User: The target is a DUF7508 domain-containing protein from bacterial candidate phyla, possibly a single domain of it. Its site is mostly loops, with some helix and strand, and the binder is a nanobody.

Target: MPIEGEWKKLDEQHIRMVPDFPGVYELGDILQEVIYIGKSDRLPQTLMKLLDRDDPCLRNAEFFRYKPVRDVDSEYNALIEEFKSEQGRLPRCNS

Starting nanobody: QVQLQESGGGLVQAGGSLRLSCAASGNTYGIKGIGWYRQAPGKEREFVAAIRWDGSTYYADSVKGRFTISRDNAKNTVYLQMNSLKPEDTAVYYCASSGLVYWGQGTQVTVSS

Co-folded model of the target and the binder:
């Protein structure tokens, strides 16, 4: 299952509402399609660094959604496998 | 597999107009829209406009009011109408499928002053 919940605009305002907790996240393009699946030990710090737009692929991210969890590796692997099962590939920016 | 092919680029004077086309062929299952991106020499590729199959449209601030994106479902083609062109619109224009999976080869747009 993809991360449940609505896509949030990838900006400082929305990232400030994210709990400081480990978790998994998805980044979406302007059309709200997943282009990256990631994991973090501290969700807001990881997301805030994305606003620097240093990665050529990830600079196309316009939206995010997230799931706070303690077992980030297990949740990350589940998201990756579900995406591969549905799409037959990794997200564009995970390859 | 989806193939995207851009056409309609060229040389135009400032204030002029061009219409770009993005033709999609192949199995388009799972694609939810097409976006246009552009890259000027020495610059990073940037978003221009996008359209979802539900009809929603999106524009970069720099092109709002001048560019219009539209879709012809019967021909599986997305159009970018570019009006009031400026020299800073000069770039190679690419179309890409939602999720940035498939990209066209690009078409050159050159706007002379």
């Amino acid at each position: 299952m993809p991360i449940e919940g609505e896509w949030k605009k990838l900006d400082e305002q929305h990232i400030r509402m994210v709990p400081d907790f480990p978790g998994v996240y998805e980044l979406g393009d302007i059309l709200q399609e997943v282009i990256y699946i990631g994991k973090s030990d501290r969700l807001p710090q990881t997301l805030m660094k994305l606003l620097d737009r240093d990665d050529p692929c990830l600079r196309n991210a316009e939206f995010f959604r997230y799931k706070p969890v303690r077992d980030v590796d297990s949740e990350y692997n589940a998201l990756i496998e579900e995406f591969k099962s549905e799409q037959g590939r990794l997200p564009r920016c995970n390859s | 597999q989806v193939q995207l092919q851009e056409s309609g680029g060229g040389l135009v004077q400032a204030g002029g107009s061009l219409r770009l086309s993005c033709a999609a062929s192949g199995n388009t299952y799972g694609i939810k829209g097409i976006g246009w991106y552009r890259q000027a020499p020495g610059k990073e590729r940037e978003f221009v406009a996008a359209i979802r199959w539900d009809g929603s449209t999106y524009y970069a601030d720099s092109v709002k009011g001048r560019f219009t994106i539209s879709r012809d479902n019967a021909k599986n083609t997305v159009y970018l109408q570019m009006n009031s062109l400026k020299p800073e619109d000069t770039a190679v224009y690419y179309c890409a499928s939602s999720g940035l999976v498939y990209w066209g080869q690009g078409t050159q747009v050159t706007v002379s002053s």

How do they meet?

Model: Every structure and binding verdict here comes from computation, not experiment. Numbering is sequential along each chain, with no antibody scheme.

The target's hydrophobic Ile30 and Leu31 meet binder Phe47, Ala50, Arg52 and Tyr58. The binder's CDR3 loop lies against target Asp29, Leu31, Glu33, Ile35, Asn60, Arg89 and Arg92. Salt bridges join binder Lys32 to target Glu33, and binder Glu44 to target Arg59. Each round is compared with the parent sequence, the best design so far.

User: What does valine 101 to alanine do?

Model: Predicted affinity rises, and the substitution enters the parent sequence. Both versions of this CDR3 residue rest against target Arg89. The contacts don't explain the gain, though a smaller side chain may fit more easily.

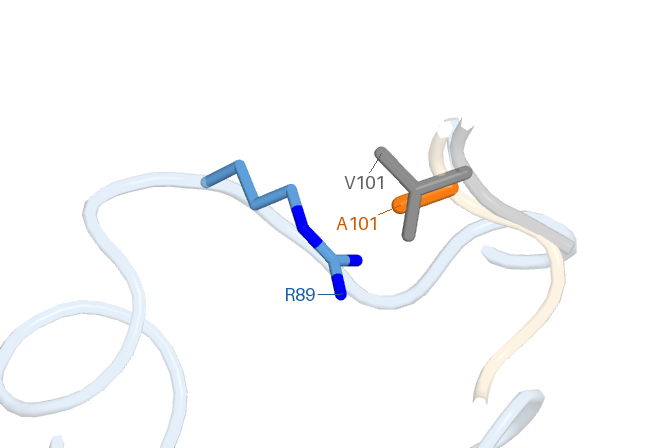
Valine 101 to alanine beside target Arg89, with the old side chain gray, the new one orange and target residues blue. Here and below, any dashes link polar atoms that lie close in one sampled model; only those that persist from model to model count as bonds in the text.

User: And tyrosine 58 to aspartate with alanine 101 to leucine?

Model: Computed binding goes down sharply, so the parent sequence stays. Binder Tyr58 in CDR2 covers target Ile30 and Leu31, while Ala101 meets target Arg89. The variant has no reliable placement. Charge against a hydrophobic patch or bulk at 101 could be responsible.

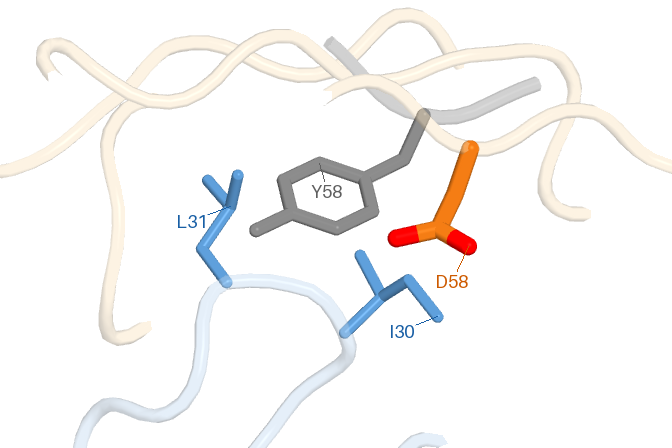
Tyrosine 58 to aspartate, with target Ile30 and Leu31.

User: What about lysine 32 to proline and serine 98 to leucine?

Model: The pair is predicted to be very damaging and is dropped. Both original residues touch target Glu33, and Ser98 also meets target Leu31. No trustworthy complex emerges, perhaps because proline distorts CDR1 or leucine crowds CDR3.

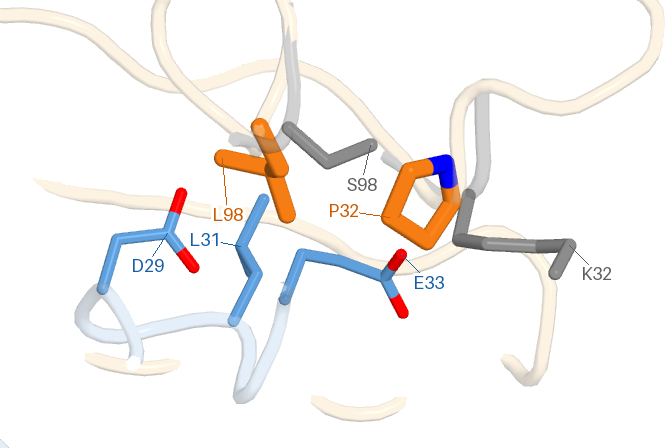
Serine 98 to leucine and lysine 32 to proline, laid onto the parent's pose near target Asp29, Leu31 and Glu33.

User: Glycine 33 to isoleucine, isoleucine 34 to valine and serine 97 to glutamate?

Model: Predicted affinity falls steeply, and none is kept. Binder Gly33 and Ile34 only graze target Leu31, as binder Ser97 does target Asp29. The variant's position is uncertain, but bulk replacing glycine, or an acid near Asp29, could disturb the fit.

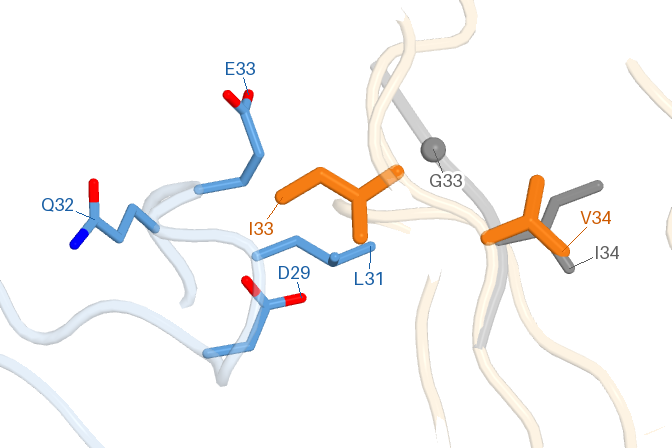
Glycine 33 to isoleucine and isoleucine 34 to valine, overlaid on the parent's pose by target Asp29, Leu31, Gln32 and Glu33.

User: How does tyrosine 29 to serine fare?

Model: It is predicted to be harmless, with no clear gain, so the parent sequence stands. This CDR1 tyrosine just brushes target Glu86, and serine makes no lasting contact, suggesting that the ring contributes little.

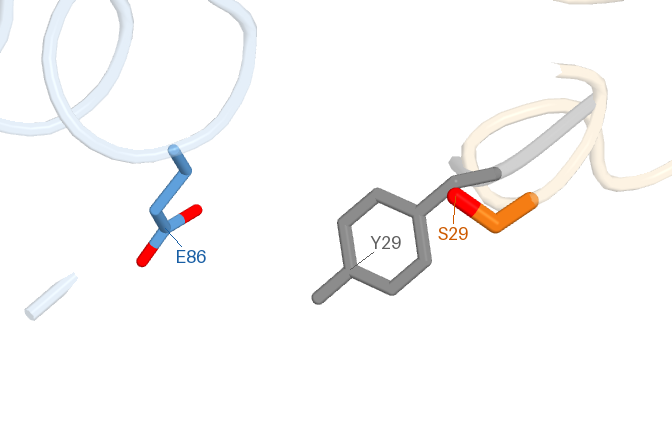
Tyrosine 29 to serine, with target Glu86.

User: Alanine 50 to leucine together with leucine 100 to phenylalanine?

Model: This round is predicted to be very harmful and is discarded. Binder Ala50 sits against target Leu31. Binder Leu100 touches target Ile35 and Asn60, and its backbone hydrogen-bonds to target Arg92. No dependable arrangement remains, possibly because one or both replacements are too large.

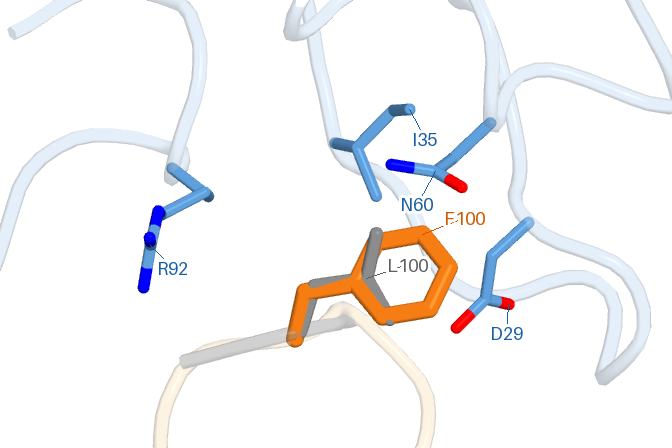
Leucine 100 to phenylalanine, placed on the parent's pose among target Asp29, Ile35, Asn60 and Arg92.

User: What happens with tyrosine 58 to phenylalanine?

Model: Computed binding holds about level, leaving the parent sequence unchanged. Either ring lies against target Ile30 and Leu31, so the hydroxyl appears dispensable on this hydrophobic patch.

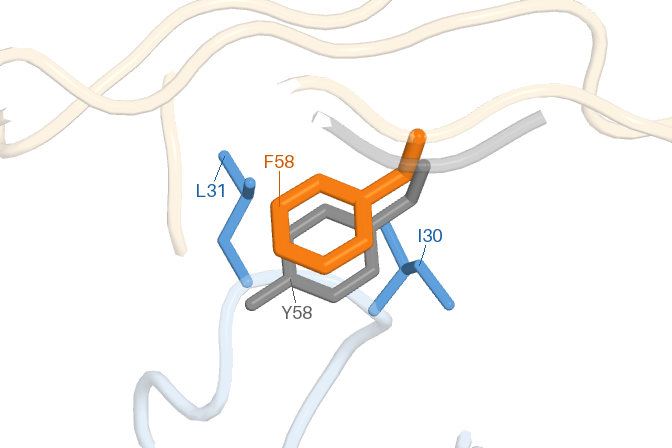
Tyrosine 58 to phenylalanine, with target Ile30 and Leu31.

User: And serine 98 to glycine with tyrosine 102 to phenylalanine?

Model: The pair is predicted to be advantageous, and both join the parent sequence. Where Ser98 leans on target Leu31 and Glu33, Gly98 makes backbone hydrogen bonds to target Glu33 and Arg89. Phe102 also reaches Arg89, whereas Tyr102 has no steady partner.

The backbones of binder Lys32 and Gly99 gain hydrogen bonds to Glu33 too. In exchange, Gly99 loses its bond to target Asp29, Tyr58 leaves target Leu31, and Leu100 leaves target Ile35. Glycine's flexibility may let the loop resettle, but neither substitution can be credited alone.

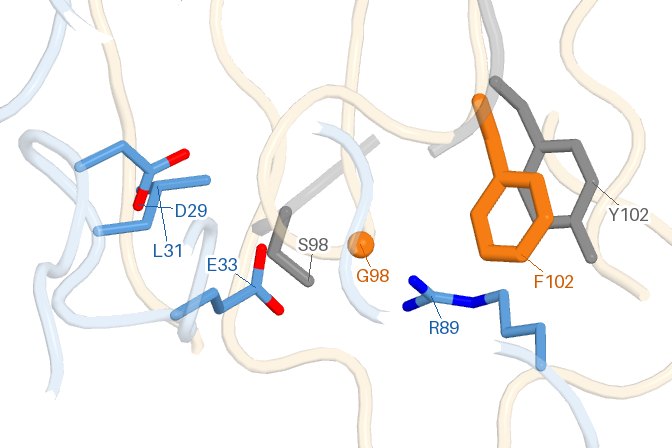
Serine 98 to glycine and tyrosine 102 to phenylalanine, with target Asp29, Leu31, Glu33 and Arg89.

User: Leucine 100 to aspartate and alanine 101 to leucine?

Model: Predicted affinity falls a long way, and both are rejected. In the parent, these positions meet target Asn60, Arg89 and Arg92, but the variant cannot be placed with confidence. Partly burying an acid may be costly, or leucine may crowd Arg89.

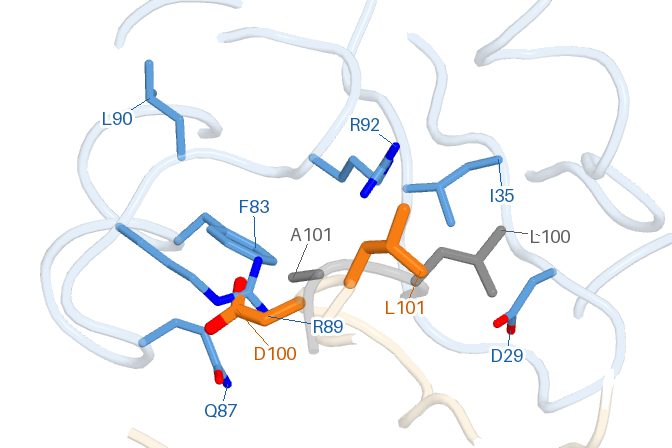
Leucine 100 to aspartate and alanine 101 to leucine, laid onto the parent's pose near target Asp29, Ile35, Arg89 and Arg92.

User: What about lysine 32 to leucine with tyrosine 58 to isoleucine?

Model: Computed binding goes down, so neither is kept. Lys32 lies against target Glu33 and bonds to it through the backbone, while leucine hardly reaches it. Ile58 still touches target Ile30. Binder Arg52 gains a hydrogen bond to that residue's backbone, but Phe102 loses target Arg89. The loosened hold on Glu33 is a plausible cause.

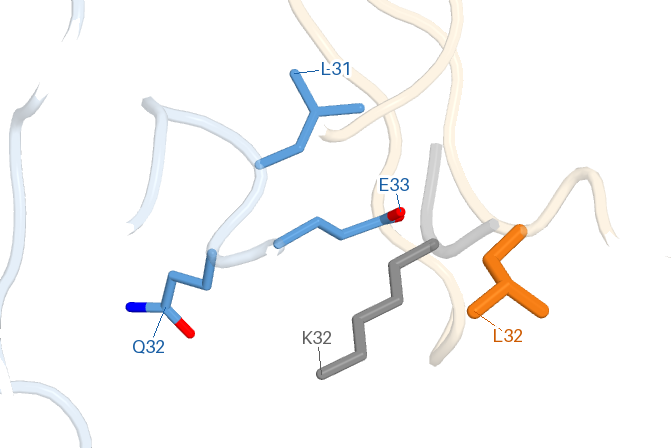
Lysine 32 to leucine, with target Leu31, Gln32 and Glu33.

User: Aspartate 54 to asparagine?

Model: The substitution is predicted to be tolerated, about equal to the parent sequence, and is not adopted. Neither residue at this CDR2 position holds a target contact. Binder Ala50 slips off target Leu31 at no evident cost.

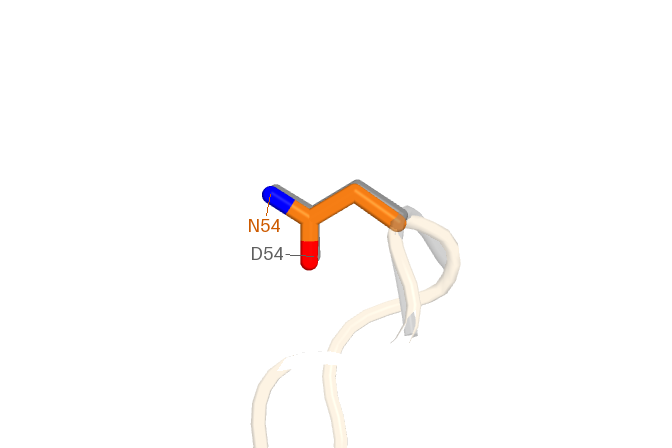
Aspartate 54 to asparagine, with no target residue close enough to draw.

User: Tyrosine 29 to phenylalanine, isoleucine 31 to leucine and alanine 101 to valine?

Model: Together they are predicted to be harmful, and the parent sequence stays. Binder position 29 remains off the target, and 31 loses its faint touch on target Glu33. Val101 keeps target Arg89 and adds a backbone hydrogen bond to target Arg92.

Binder Gly99 and Leu100 recover target Asp29 and Ile35, but binder Lys32 and Gly98 lose their bonds to Glu33. This suggests that the arrangement around Glu33 is the more valuable one.

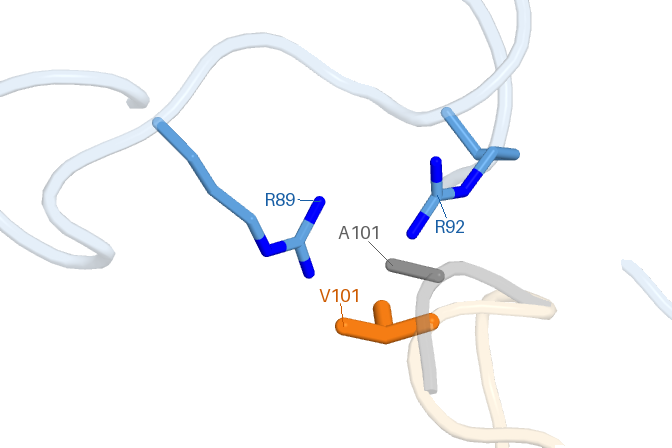
Alanine 101 to valine, with target Arg89 and Arg92.

User: How about alanine 50 to valine and phenylalanine 102 to isoleucine?

Model: Computed binding goes down heavily, and the pair is set aside. The original residues touch target Leu31 and Arg89, respectively, and the variant finds no convincing fit. Both replacements branch near the backbone, which may be awkward at either spot.

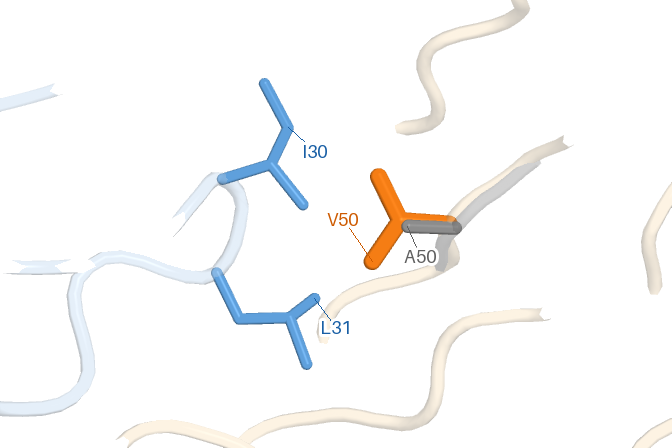
Alanine 50 to valine, overlaid on the parent's pose beside target Ile30 and Leu31.

User: Glycine 99 to valine?

Model: This alone is predicted to be severely damaging, so glycine stays. Its backbone hydrogen-bonds to target Glu33, and with valine the complex is no longer reliably modelled. The loop probably needs glycine's small size or its unusual backbone angles.

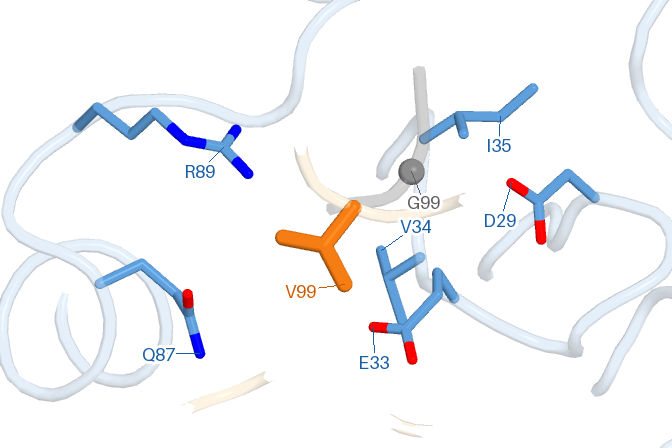
Glycine 99 to valine, with target Asp29, Glu33, Val34, Ile35, Gln87 and Arg89.

User: Arginine 52 to glutamine, glycine 98 to asparagine and leucine 100 to tryptophan?

Model: Predicted affinity falls sharply, and all three are dropped. Binder Arg52 touches target Leu31 and hydrogen-bonds to target Gln32, while the two CDR3 residues bond to target Glu33, Arg89 and Arg92. Added bulk in CDR3 may hurt, but without a credible structure the cause is unresolved.

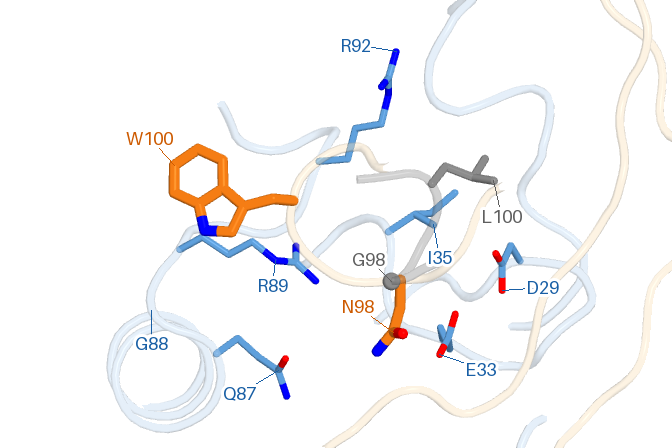
Leucine 100 to tryptophan and glycine 98 to asparagine, placed on the parent's pose near target Glu33, Ile35, Arg89 and Arg92.

User: Tyrosine 29 to serine, isoleucine 31 to leucine and tyrosine 58 to phenylalanine?

Model: Computed binding goes up, and all three enter the parent sequence. As before, binder position 29 has no stable partner, 31 skims target Glu33, and 58 rests on target Ile30. Binder Ala50 loses target Leu31. These contacts don't explain the gain. The substitutions at 29 and 58 are each neutral in an earlier parent, but that does not isolate Leu31 as the cause.

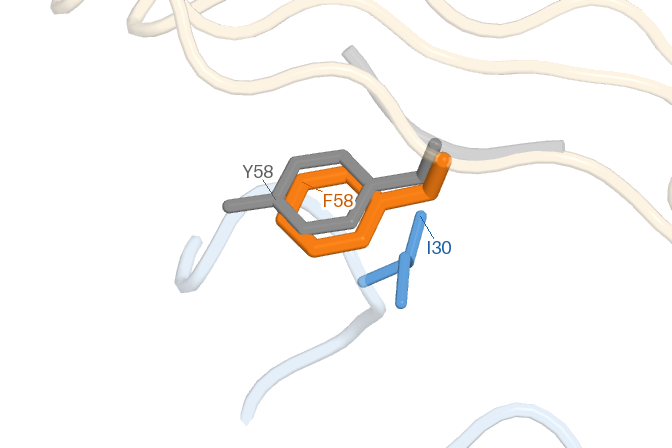
Tyrosine 58 to phenylalanine, with target Ile30.

User: What does leucine 100 to serine do?

Model: Predicted affinity falls, so leucine is retained. Leu100 presses against target Asn60 and makes a backbone hydrogen bond to target Arg92. Serine only brushes those two and target Asp29. Leucine's bulk may hold the backbone where it can form that bond.

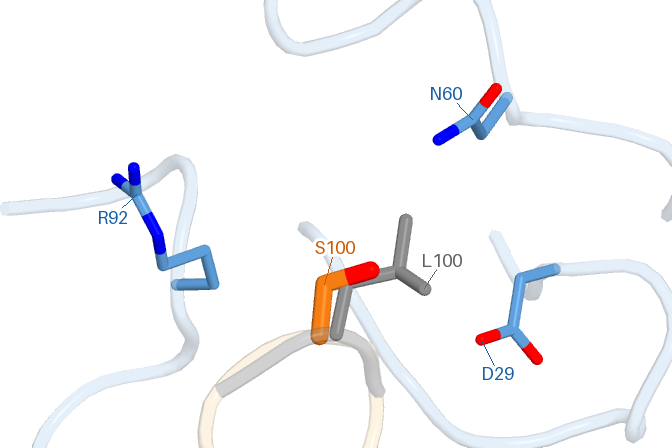
Leucine 100 to serine, with target Asp29, Asn60 and Arg92.

User: And glycine 98 to aspartate?

Model: It is predicted to be highly damaging and is not kept. Aspartate preserves the backbone hydrogen bonds to target Glu33 and Arg89 and adds a salt bridge with Arg89. It also puts negative charge beside Glu33. That repulsion, or the loss of glycine's flexibility, apparently outweighs the new bridge.

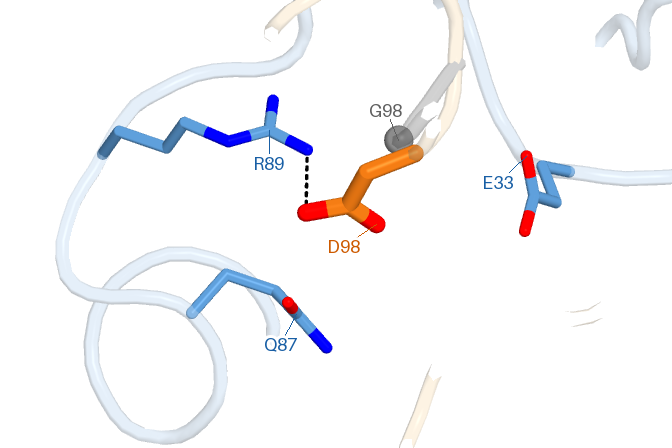
Glycine 98 to aspartate, with target Glu33, Gln87 and Arg89.

User: Which design is best overall?

Model: It combines tyrosine 29 to serine, isoleucine 31 to leucine, tyrosine 58 to phenylalanine, serine 98 to glycine, valine 101 to alanine and tyrosine 102 to phenylalanine. Its predicted binding is far better than the starting nanobody's, with moderate confidence in the modelled interface.

Final nanobody: QVQLQESGGGLVQAGGSLRLSCAASGNTSGLKGIGWYRQAPGKEREFVAAIRWDGSTFYADSVKGRFTISRDNAKNTVYLQMNSLKPEDTAVYYCASGGLAFWGQGTQVTVSS

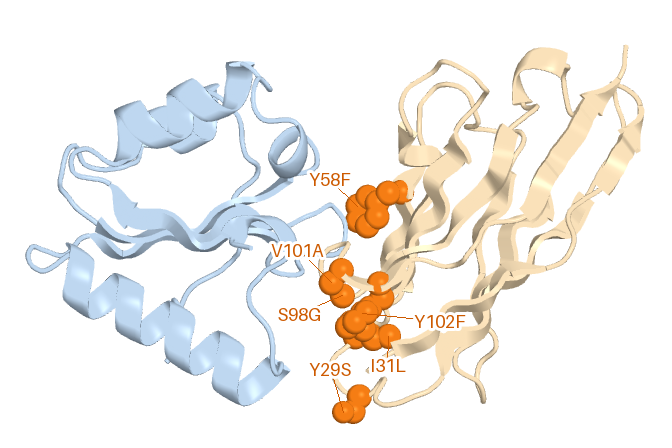
The final complex, with the target pale blue, the binder pale orange and side chains that differ from the start as orange spheres.

User: What does this target want from a binder?

Model: The predictions favor a compact CDR3 that bonds through its backbone. Glycines at binder positions 98 and 99 engage target Glu33, with Gly98 also reaching target Arg89. Leucine at 100 suits target Asn60 and Arg92, and a small alanine at 101 suits Arg89.

Around that loop, the favored design keeps binder Lys32 against target Glu33 and binder Glu44 paired with target Arg59. Aromatic rings at binder 47 and 58 cover target Ile30, while binder Arg52 bonds to its backbone and lies along target Leu31 and Gln32.

The clearest things to avoid are aspartate at 98, valine at 99 and serine at 100. Larger residues at 50 and 100, leucine at 101, and losing Lys32 or the ring at 58 also look unfavorable, though that evidence comes only from combined substitutions.